A worked example: fitting a small binder to the strands of a possible reductase

The target, a possible reductase from Bacteria, offered its binder a surface of two strands flanked by helices. One strand ran through Thr7, Gln8, Ile9, Ile10 and Asp11, the other from Asp45 to Ala51. Beside them lay a helix bearing Lys132, Val135, Lys136 and Ile139, and a patch around Tyr90 and Phe126. Most of this surface was greasy, with charges at its margins.

Target sequence: MEMGQTTQIIDLVEEELPLYTPKIQAQQGIPDKVKELAQTLLNTDGMIFVAPEYNGGIPPTLNNAIAWLSVSGDDWRRCFNGKPAMVATYSGGGGQYVLLAMRSQLSYIGMNVVGRQIITNASKPFSIDSAKEVVKQLINLC

The binder was a 64-residue minibinder. Its long first helix lay over the target's Ile139, Val135 and Phe126. A loop led into a short strand, residues 36 to 40, whose backbone paired with both target strands, and a second helix followed.

Starting binder sequence: MLTEEEKEKLIEALVELLEEVFEESYENGKERARDVIITFAPEEFVEELRKKLKKAKEEVRKRR

Predicted starting complex, target first:
Amino acid sequence: MEMGQTTQIIDLVEEELPLYTPKIQAQQGIPDKVKELAQTLLNTDGMIFVAPEYNGGIPPTLNNAIAWLSVSGDDWRRCFNGKPAMVATYSGGGGQYVLLAMRSQLSYIGMNVVGRQIITNASKPFSIDSAKEVVKQLINLC
Amino acid sequence: MLTEEEKEKLIEALVELLEEVFEESYENGKERARDVIITFAPEEFVEELRKKLKKAKEEVRKRR
């Protein structure tokens, strides 16, 4: 029996992408790690974005990765456009700000973001049943 | 097109990865989830990409 699908985790902290700036891009071009990441994302059927809340917003590592990916080819949306996504966070507080920020940015770059989302914190532990329902929505968009 | 069995296996795999990501973040006492993108893709495309990347890295290494 073939599985048909396989999963990967891309740990953005471990990727250690250089900070995106136009100056670095002009001097050094597109890093090989960014090219590899772009190829990986181009082949995906869907994505789950998990991020902590940094001052009500998206972590620097995620913003930086998206910035590099947007200049990695001729179409700034090419890695994301039309693909389904869901968002999730773990937060010491509510987490609602980072979830809204991620939804906004992912929608802007052309993703179809699942209406439900996952948030966990000290008073709301991870729920397997809830996660299954959200992941099912993601897969049904594929 | 995924069969119902394939969908169920994928759901379980993704939920397990999500649980792992949240558990590691919580266990480390850092007050934040890991910063990750979890992807899923057809197995044959992932294998072809792995082969292409391995070949490309060998070519870069040879030129150094």

All structures and binding effects described here were computed, not measured; they are plausible, but remain predictions. Each mutant was built on the best design so far, which at first was the starting binder.

The first mutant was p.Leu18Ile/Ile38Phe/Pro42Gly/Lys55Phe. In the binder, Leu18 lay against the target's Ile48 and Phe126, Ile38 paired through its backbone with Ile48, Pro42 only grazed the target, and Lys55 had no lasting contact. These replacements in the binder were predicted to weaken binding to the target greatly, and the starting binder was kept. Phe38 in fact gained contacts with Ile9, Ile48 and Val50, so the contacts do not explain the loss; the bulk of the aromatic ring may have been a poor fit.

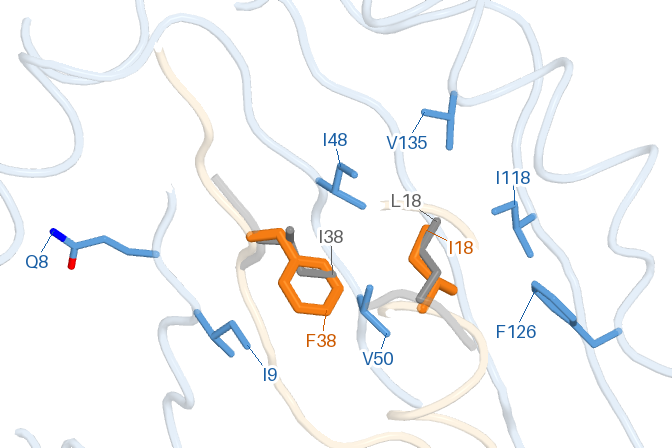
Binder replacements p.Leu18Ile/Ile38Phe, with old side chains gray, new ones orange, and target residues including Ile9, Ile48, Val50 and Phe126 blue. In every panel, a dashed line is a polar contact in that particular model; a bond that most other predictions lack is treated as absent in the text.

Next came p.Leu14Phe/Leu18Phe/Asp35Ser. Leu14 touched the target's Thr7, Ile48 and Val135. Asp35, in the loop before the strand, paired with Leu12 through its backbone and hydrogen-bonded to Thr61. Benchmarked against the best design so far, this mutant was predicted to rank far lower for binding, and it was dropped. The model gave no trustworthy placement, so no new contacts can be described. Two large rings on the helix and a shortened, uncharged residue in the loop are all possible causes.

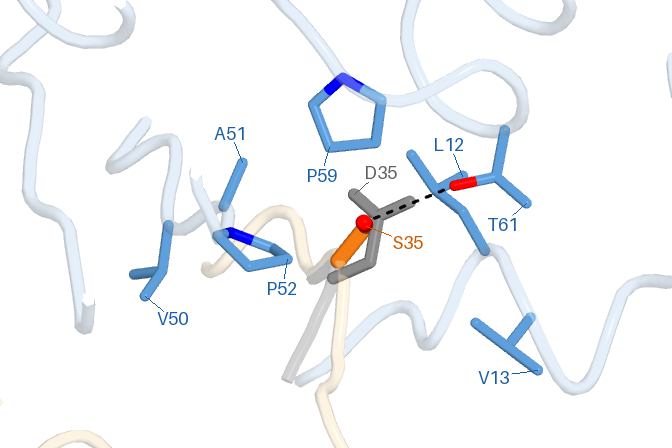
Binder replacement p.Asp35Ser, near the target's Leu12, Pro59 and Thr61.

The mutant p.Glu12Ser/Leu14Glu/Asp35Ala/Ile38Glu altered both helix and strand. Glu12 had formed a salt bridge with the target's Lys132; the other three positions had the contacts already described. According to the prediction, this mutant bound the target far worse than the best design so far, which stayed in place. Ser12 lost the salt bridge, and Ala35 lost the hydrogen bond to Thr61. Glu14 and Glu38 still touched Ile48, where a negative charge among greasy side chains was probably costly.

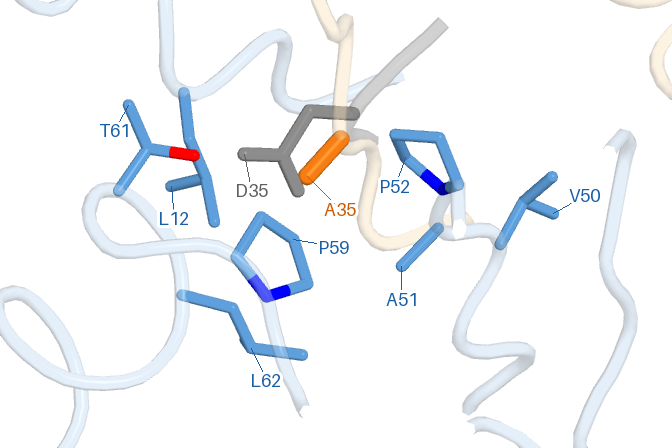
Binder replacement p.Asp35Ala, with the target's Leu12, Ala51, Pro59 and Thr61.

In p.Ala13Leu/Leu14Pro, both replacements fell within the first helix. Ala13 merely brushed the target's Thr7, while Leu14 was in firm contact with Thr7, Ile48 and Val135. Introduced into this binder, the pair was predicted to be a severe setback for binding, and the starting binder remained the best. No reliable arrangement emerged. Proline is a well-known helix breaker, which probably accounts for much of this, though Leu13 was not tested alone.

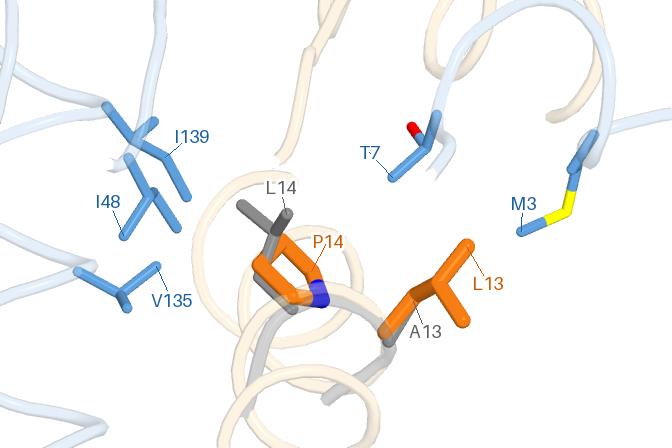
Binder replacements p.Ala13Leu/Leu14Pro, facing the target's Thr7, Ile48, Val135 and Ile139.

The mutant p.Val21Tyr/Asp35Leu/Ile37Arg/Leu49Thr followed. Val21 grazed the target's Ile9 and Val50. Ile37, in the strand, paired with Ile10 and sat against Leu12, Met47 and Phe49. Leu49, in the second helix, touched Gln39 and Thr40. Binding-wise, the mutant was predicted to be impaired, and it was not kept. The binder shifted on the surface: Arg37 now paired with Gln8 and hydrogen-bonded to Gln8 and Thr44, while Thr49 lost its contacts. A charged Arg was probably ill suited to the greasy site that Ile37 had filled.

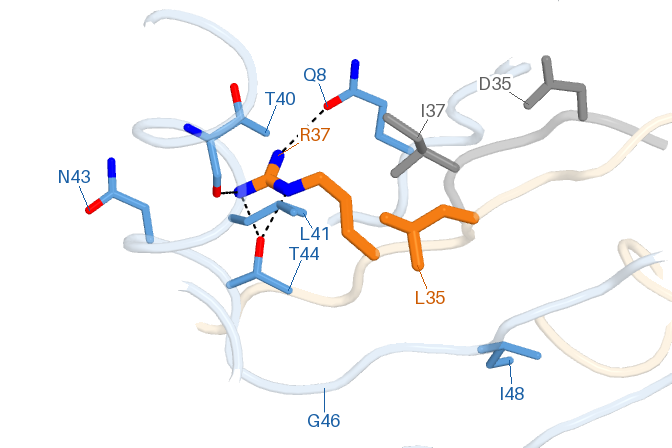
Binder replacements p.Asp35Leu/Ile37Arg, the old binder laid onto the new pose, with the target's Gln8, Thr40 and Thr44.

In p.Val21Ala/Ile38Leu/Val46Ser, Val21 and Ile38 were changed again, along with Val46, a second-helix residue resting on the target's Thr6. Carrying these replacements, the binder was predicted to form an interaction that roughly matched that of the best design so far, so nothing was carried forward. Leu38 kept the pairing with Ile48 and reached Ile9 and Val50, while Ala21 and Ser46 made only glancing contact. Leu is close to Ile in size and greasiness, which may be why it was tolerated.

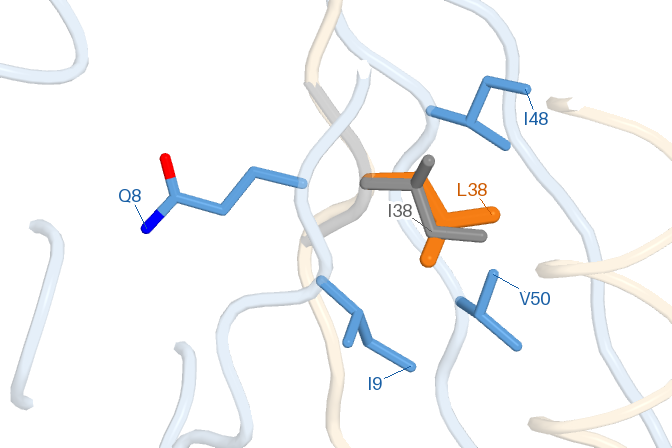
Binder replacement p.Ile38Leu, beside the target's Ile9, Ile48 and Val50.

The mutant p.Leu10Glu/Ile11Phe/Ile38Arg came next. Leu10 touched the target's Gln5 and Ile139; Ile11 lay across Lys132, Val135, Lys136 and Ile139. These replacements in the binder were predicted to weaken binding severely, and the starting binder was retained. The interface could not be modelled with confidence. Charges at positions 10 and 38, both beside greasy target residues, are the likeliest burden, but the three changes cannot be separated.

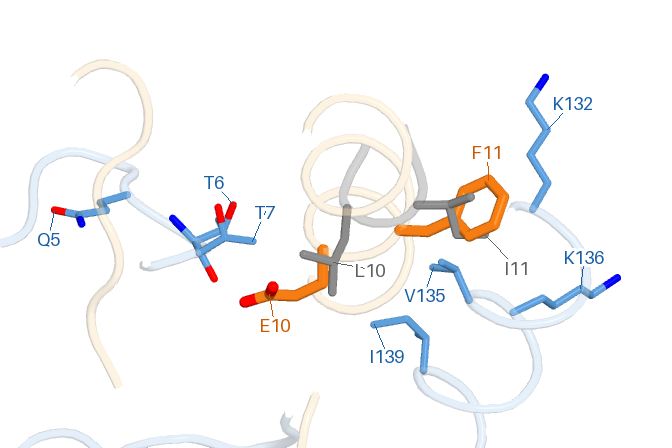
Binder replacements p.Leu10Glu/Ile11Phe, with the target's Gln5, Lys132, Val135 and Ile139.

In p.Lys7Ile/Ile37Val/Ile38Trp/Ala41Gln, Lys7 had rested on the target's Ile139, and Ala41, just after the strand, had paired with Thr6 through its backbone. Benchmarked against the best design so far, this mutant was predicted to rank far lower, and it went no further. Again no dependable pose was found. Trp38, much larger than Ile, may have been too big for the strand site, as Phe38 may have been.

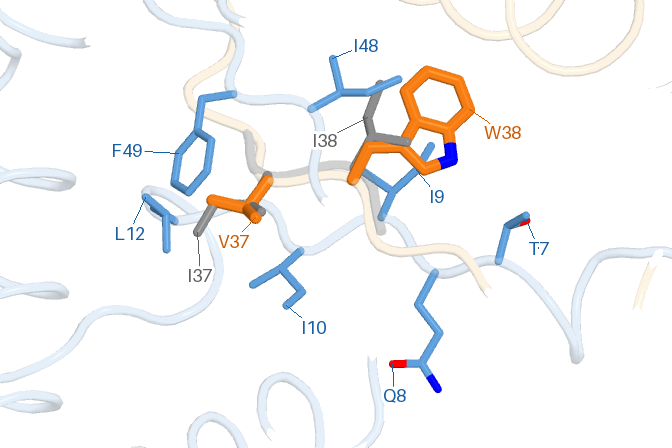
Binder replacements p.Ile37Val/Ile38Trp, near the target's Ile10, Leu12, Ile48 and Phe49.

The mutant p.Leu17Lys/Pro42Ile changed one residue in each helix. Leu17 touched the target's Thr7 and Ile9, and Pro42 had only slight contact near Asp45. According to the prediction, this mutant bound the target better than the best design so far, and it took over that place. Lys17 touched Thr7, Gln8 and Ile9. Ile42 rested on Asp45 and Cys142, and its backbone hydrogen-bonded to Asp45. Polar neighbors may have suited Lys17, and the larger greasy surface of Ile42 may have helped; the two were not separated.

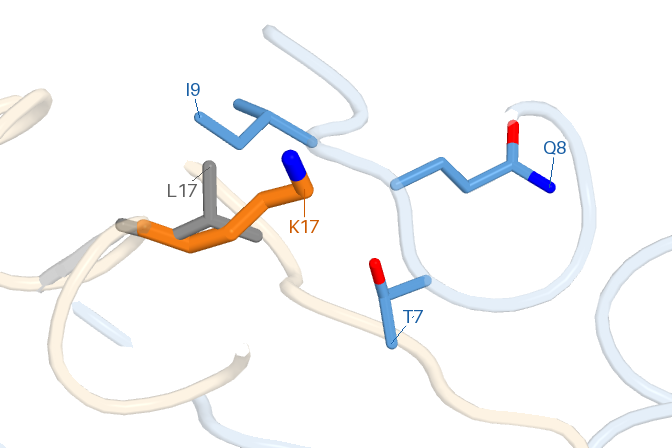
Binder replacement p.Leu17Lys, with the target's Thr7, Gln8 and Ile9.

On this new background came p.Thr39Asn/Ala41Gly. Thr39, in the strand, paired with the target's Gln8 and touched Thr44; Ala41 paired with Thr6. Introduced into this binder, the two replacements were predicted to be about neutral for binding, and they were not carried forward. Asn39 added hydrogen bonds to Gln8 and Thr44, and Gly41 kept its backbone pairing. The new polar contacts may simply have offset small losses elsewhere.

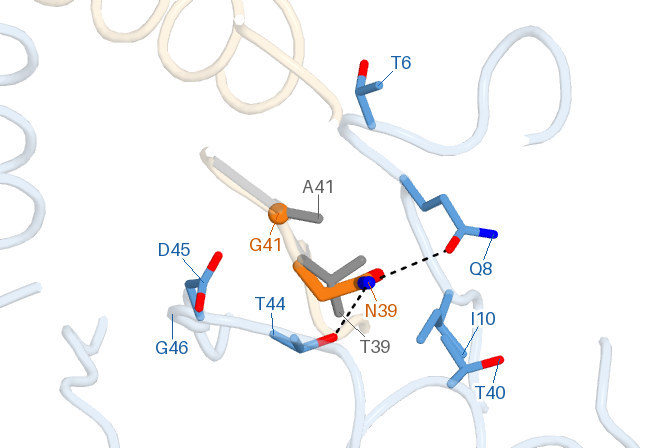
Binder replacements p.Thr39Asn/Ala41Gly, with the target's Thr6, Gln8 and Thr44.

The mutant p.Ile11Glu/Arg32Met/Val36Ile/Ile37Phe altered the helix, loop and strand. Val36 paired with the target's Val50 and lay against Ile9 and Asp11, while Arg32 just reached Tyr90. Binding-wise, the mutant was predicted to be badly impaired, and the best design so far was unchanged. Glu11 lost Ile139 but stayed near Lys132 and Lys136, and Phe37 spread over more greasy residues, including the target's Leu41 and Leu62. The contacts do not account for so large a drop; the bulk of Phe37 is one possibility.

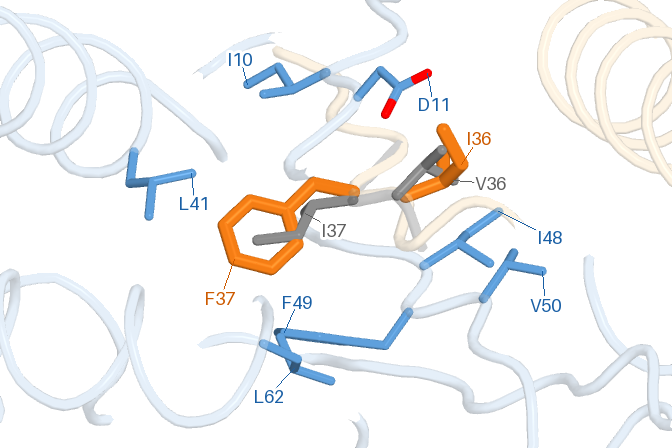
Binder replacements p.Val36Ile/Ile37Phe, with the target's Ile10, Asp11, Val50 and Leu62.

In p.Val36Ala/Glu48Met, Val36 had the contacts just given, and Glu48, in the second helix, grazed the target's Met3 and Thr6. Carrying these replacements, the binder was predicted to form an interaction about as strong as that of the best design so far, which was kept. Ala36 lost its side-chain contacts but still paired with Val50. That surviving backbone pairing may have cushioned the loss.

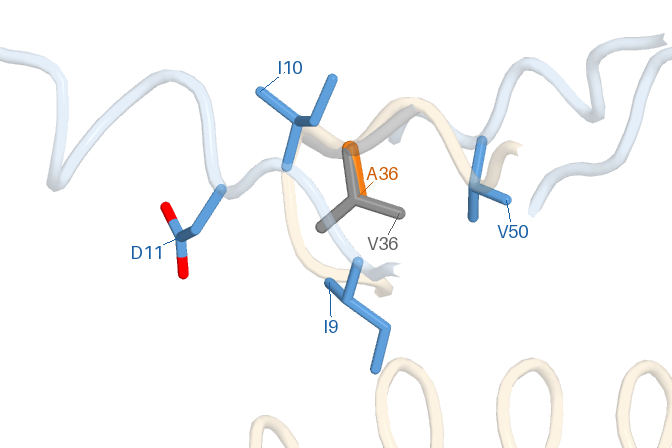
Binder replacement p.Val36Ala, beside the target's Ile9, Asp11 and Val50.

The mutant p.Ile11Leu/Phe40Ser/Glu48Tyr followed. Phe40, at the end of the strand, paired with the target's Asp45 and Gly46 and covered Leu138 and Cys142. These replacements in the binder were predicted to weaken binding greatly, and they were discarded. Leu11 kept every contact of Ile11, and Tyr48 gained Gly4 and Gln5. Ser40 kept only the backbone pairing, so losing the large aromatic side chain is the most plausible cause.

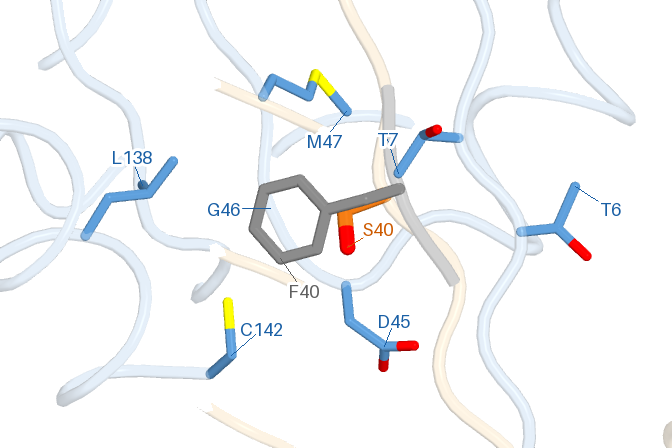
Binder replacement p.Phe40Ser, with the target's Asp45, Gly46, Leu138 and Cys142.

Next, p.Leu10Ile/Asp35Glu/Lys52Gly changed Leu10, which now touched only the target's Ile139; Asp35, bonded to Leu12 and Thr61; and Lys52, which had no steady contact. Benchmarked against the best design so far, the mutant was predicted to rank about equally, and it was not adopted. Ile10 still met Ile139. Glu35 kept the bonds to Leu12 and Thr61, and reached Val13, Pro52 and Tyr54, with a hydrogen bond to Tyr54. Its longer acidic side chain probably allowed that reach, though no overall gain was predicted.

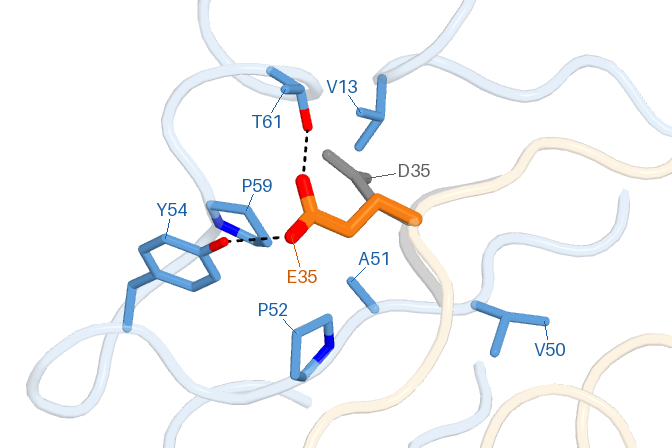
Binder replacement p.Asp35Glu, with the target's Val13, Pro52, Tyr54 and Thr61.

In p.Lys30Pro/Ala41Asn/Glu48Lys, Lys30, in the loop after the first helix, made no lasting contact; Ala41 paired with the target's Thr6, and Glu48 grazed Met3 and Thr6. According to the prediction, this mutant bound the target better than the best design so far, and it replaced it. Pro30 met Tyr90 and Gly92. Asn41 kept its pairing and added a side-chain hydrogen bond to the backbone of Asn43, while Lys48 still only brushed Thr6. The new contacts of Pro30 and Asn41 probably helped, in unknown proportion.

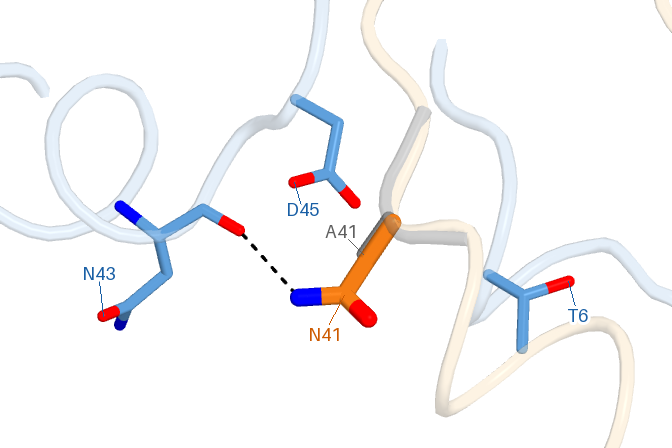
Binder replacement p.Ala41Asn, with the target's Thr6, Asn43 and Asp45.

The mutant p.Phe22Leu/Tyr26Glu/Asp35Glu/Thr39Ile was built on that design. Phe22 covered a greasy patch including the target's Val50, Tyr90 and Phe126; Tyr26 touched Tyr90; Asp35 and Thr39 were as before. Introduced into this binder, the four replacements were predicted to be an improvement for binding, and became part of the best design so far. Leu22 gave up Ala88, Ile118 and Thr120, and Glu26 still met Tyr90. Glu35 again reached Tyr54, and Ile39 added Gln8 and Ile10. Greasy Ile39 against Ile10 may have contributed, but no single change can be credited.

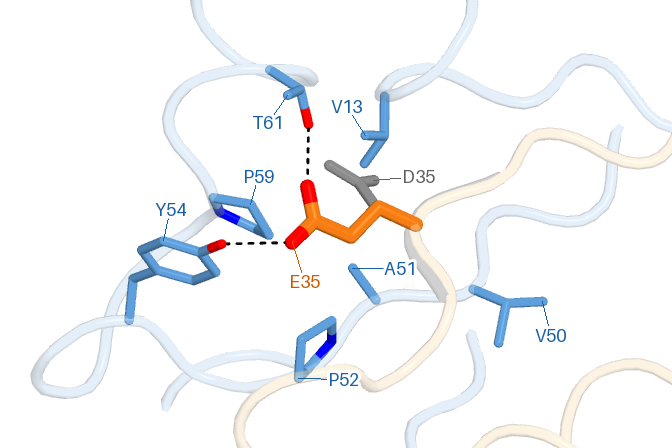
Binder replacement p.Asp35Glu, with the target's Leu-flanking loop residues Val13, Pro52, Tyr54 and Pro59.

In p.Val36Met/Ile38Val/Phe45Tyr, the two strand residues touched the target's Val50 and Ile48 as before, and Phe45, in the second helix, lay on Thr6. Binding-wise, the mutant was predicted to be impaired, and it was left behind. Met36 lost Asp11, Val38 kept its contacts, and Tyr45 lost Thr6. The added polarity of Tyr45 may have counted against it, but the evidence is thin.

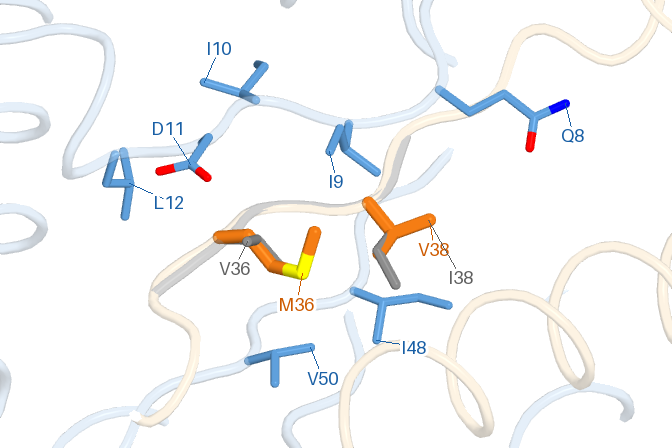
Binder replacements p.Val36Met/Ile38Val, with the target's Ile9, Asp11, Ile48 and Val50.

The mutant p.Lys7Leu/Ile39Trp altered Lys7, by then hydrogen-bonded to the target's Asn140, and Ile39, which touched Gln8, Ile10 and Thr44. Carrying both, the binder was predicted to form an interaction that about matched that of the best design so far, so neither was kept. Leu7 exchanged the hydrogen bond for contact with Ile139. Trp39 reached further, to Thr7, Ile9 and Thr40, but contacts were lost along the first helix, which may have balanced the account.

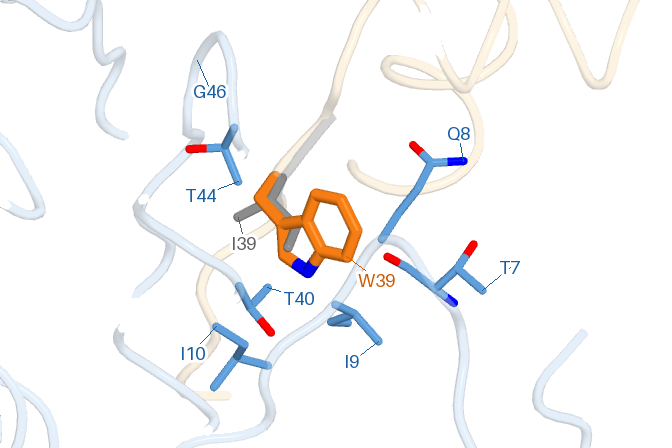
Binder replacement p.Ile39Trp, with the target's Thr7, Gln8, Ile10 and Thr44.

In p.Lys17Arg/Gly29Tyr/Glu35Gly/Phe45Leu, Lys17 touched the target's Thr7, Gln8 and Ile9, Gly29 grazed Tyr90, Glu35 bonded to Leu12, Tyr54 and Thr61, and Phe45 lay on Thr6. These replacements in the binder were predicted to weaken binding greatly, and the best design so far stood. Arg17 hydrogen-bonded to Thr7, Tyr29 gained Tyr90 and Gly92, and Leu45 held Thr6. Gly35 kept only its backbone pairing with Leu12, so the missing acidic side chain is the likeliest cause.

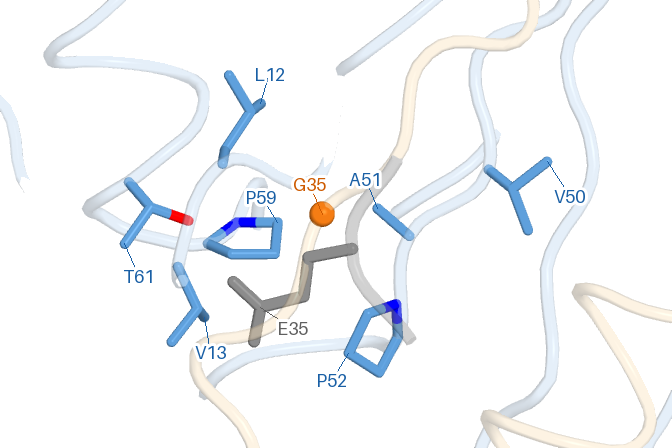
Binder replacement p.Glu35Gly, with the target's Leu12, Val13, Pro52 and Thr61.

The best design overall was therefore the one completed by p.Phe22Leu/Tyr26Glu/Asp35Glu/Thr39Ile, which also carried Lys17, Pro30, Asn41, Ile42 and Lys48. It was predicted to bind far better than the starting binder.

Final binder sequence: MLTEEEKEKLIEALVEKLEEVLEESEENGPERAREVIIIFNIEEFVEKLRKKLKKAKEEVRKRR

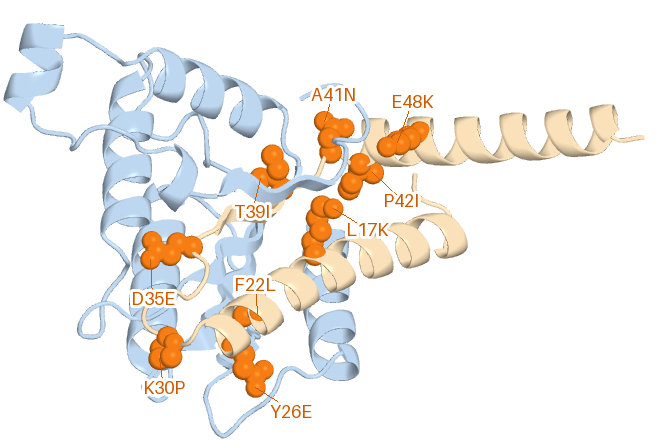
The whole final complex, target pale blue and binder pale orange, with the side chains that differ from the start as orange spheres.

What, then, does this target want from a binder? The predictions favor a strand, residues 36 to 40, paired with both target strands. Position 38 calls for a mid-sized aliphatic residue: Ile served and Leu was tolerated, whereas every mutant with Phe, Trp, Glu or Arg there fell far behind, always in company with other changes. Ile is also the safest choice at 37, and a large aromatic at 40 appears valuable. Position 39 is more forgiving, accepting Thr, Asn, Ile or Trp.

On the first helix, greasy residues at 10, 11, 14 and 18 suit the target's Ile139, Val135 and Phe126; charge at 10 or 14, or proline at 14, is best avoided. Lys is favored at 17, beside Thr7 and Gln8. At 35, an acidic residue is favored, Glu reaching further than Asp; mutants with Ser, Ala, Leu or Gly there all fared worse. Pro30, Asn41 and Ile42 came with predicted gains, but only within groups. Since most replacements were tested together, these lessons are the predictions' leanings, not proof.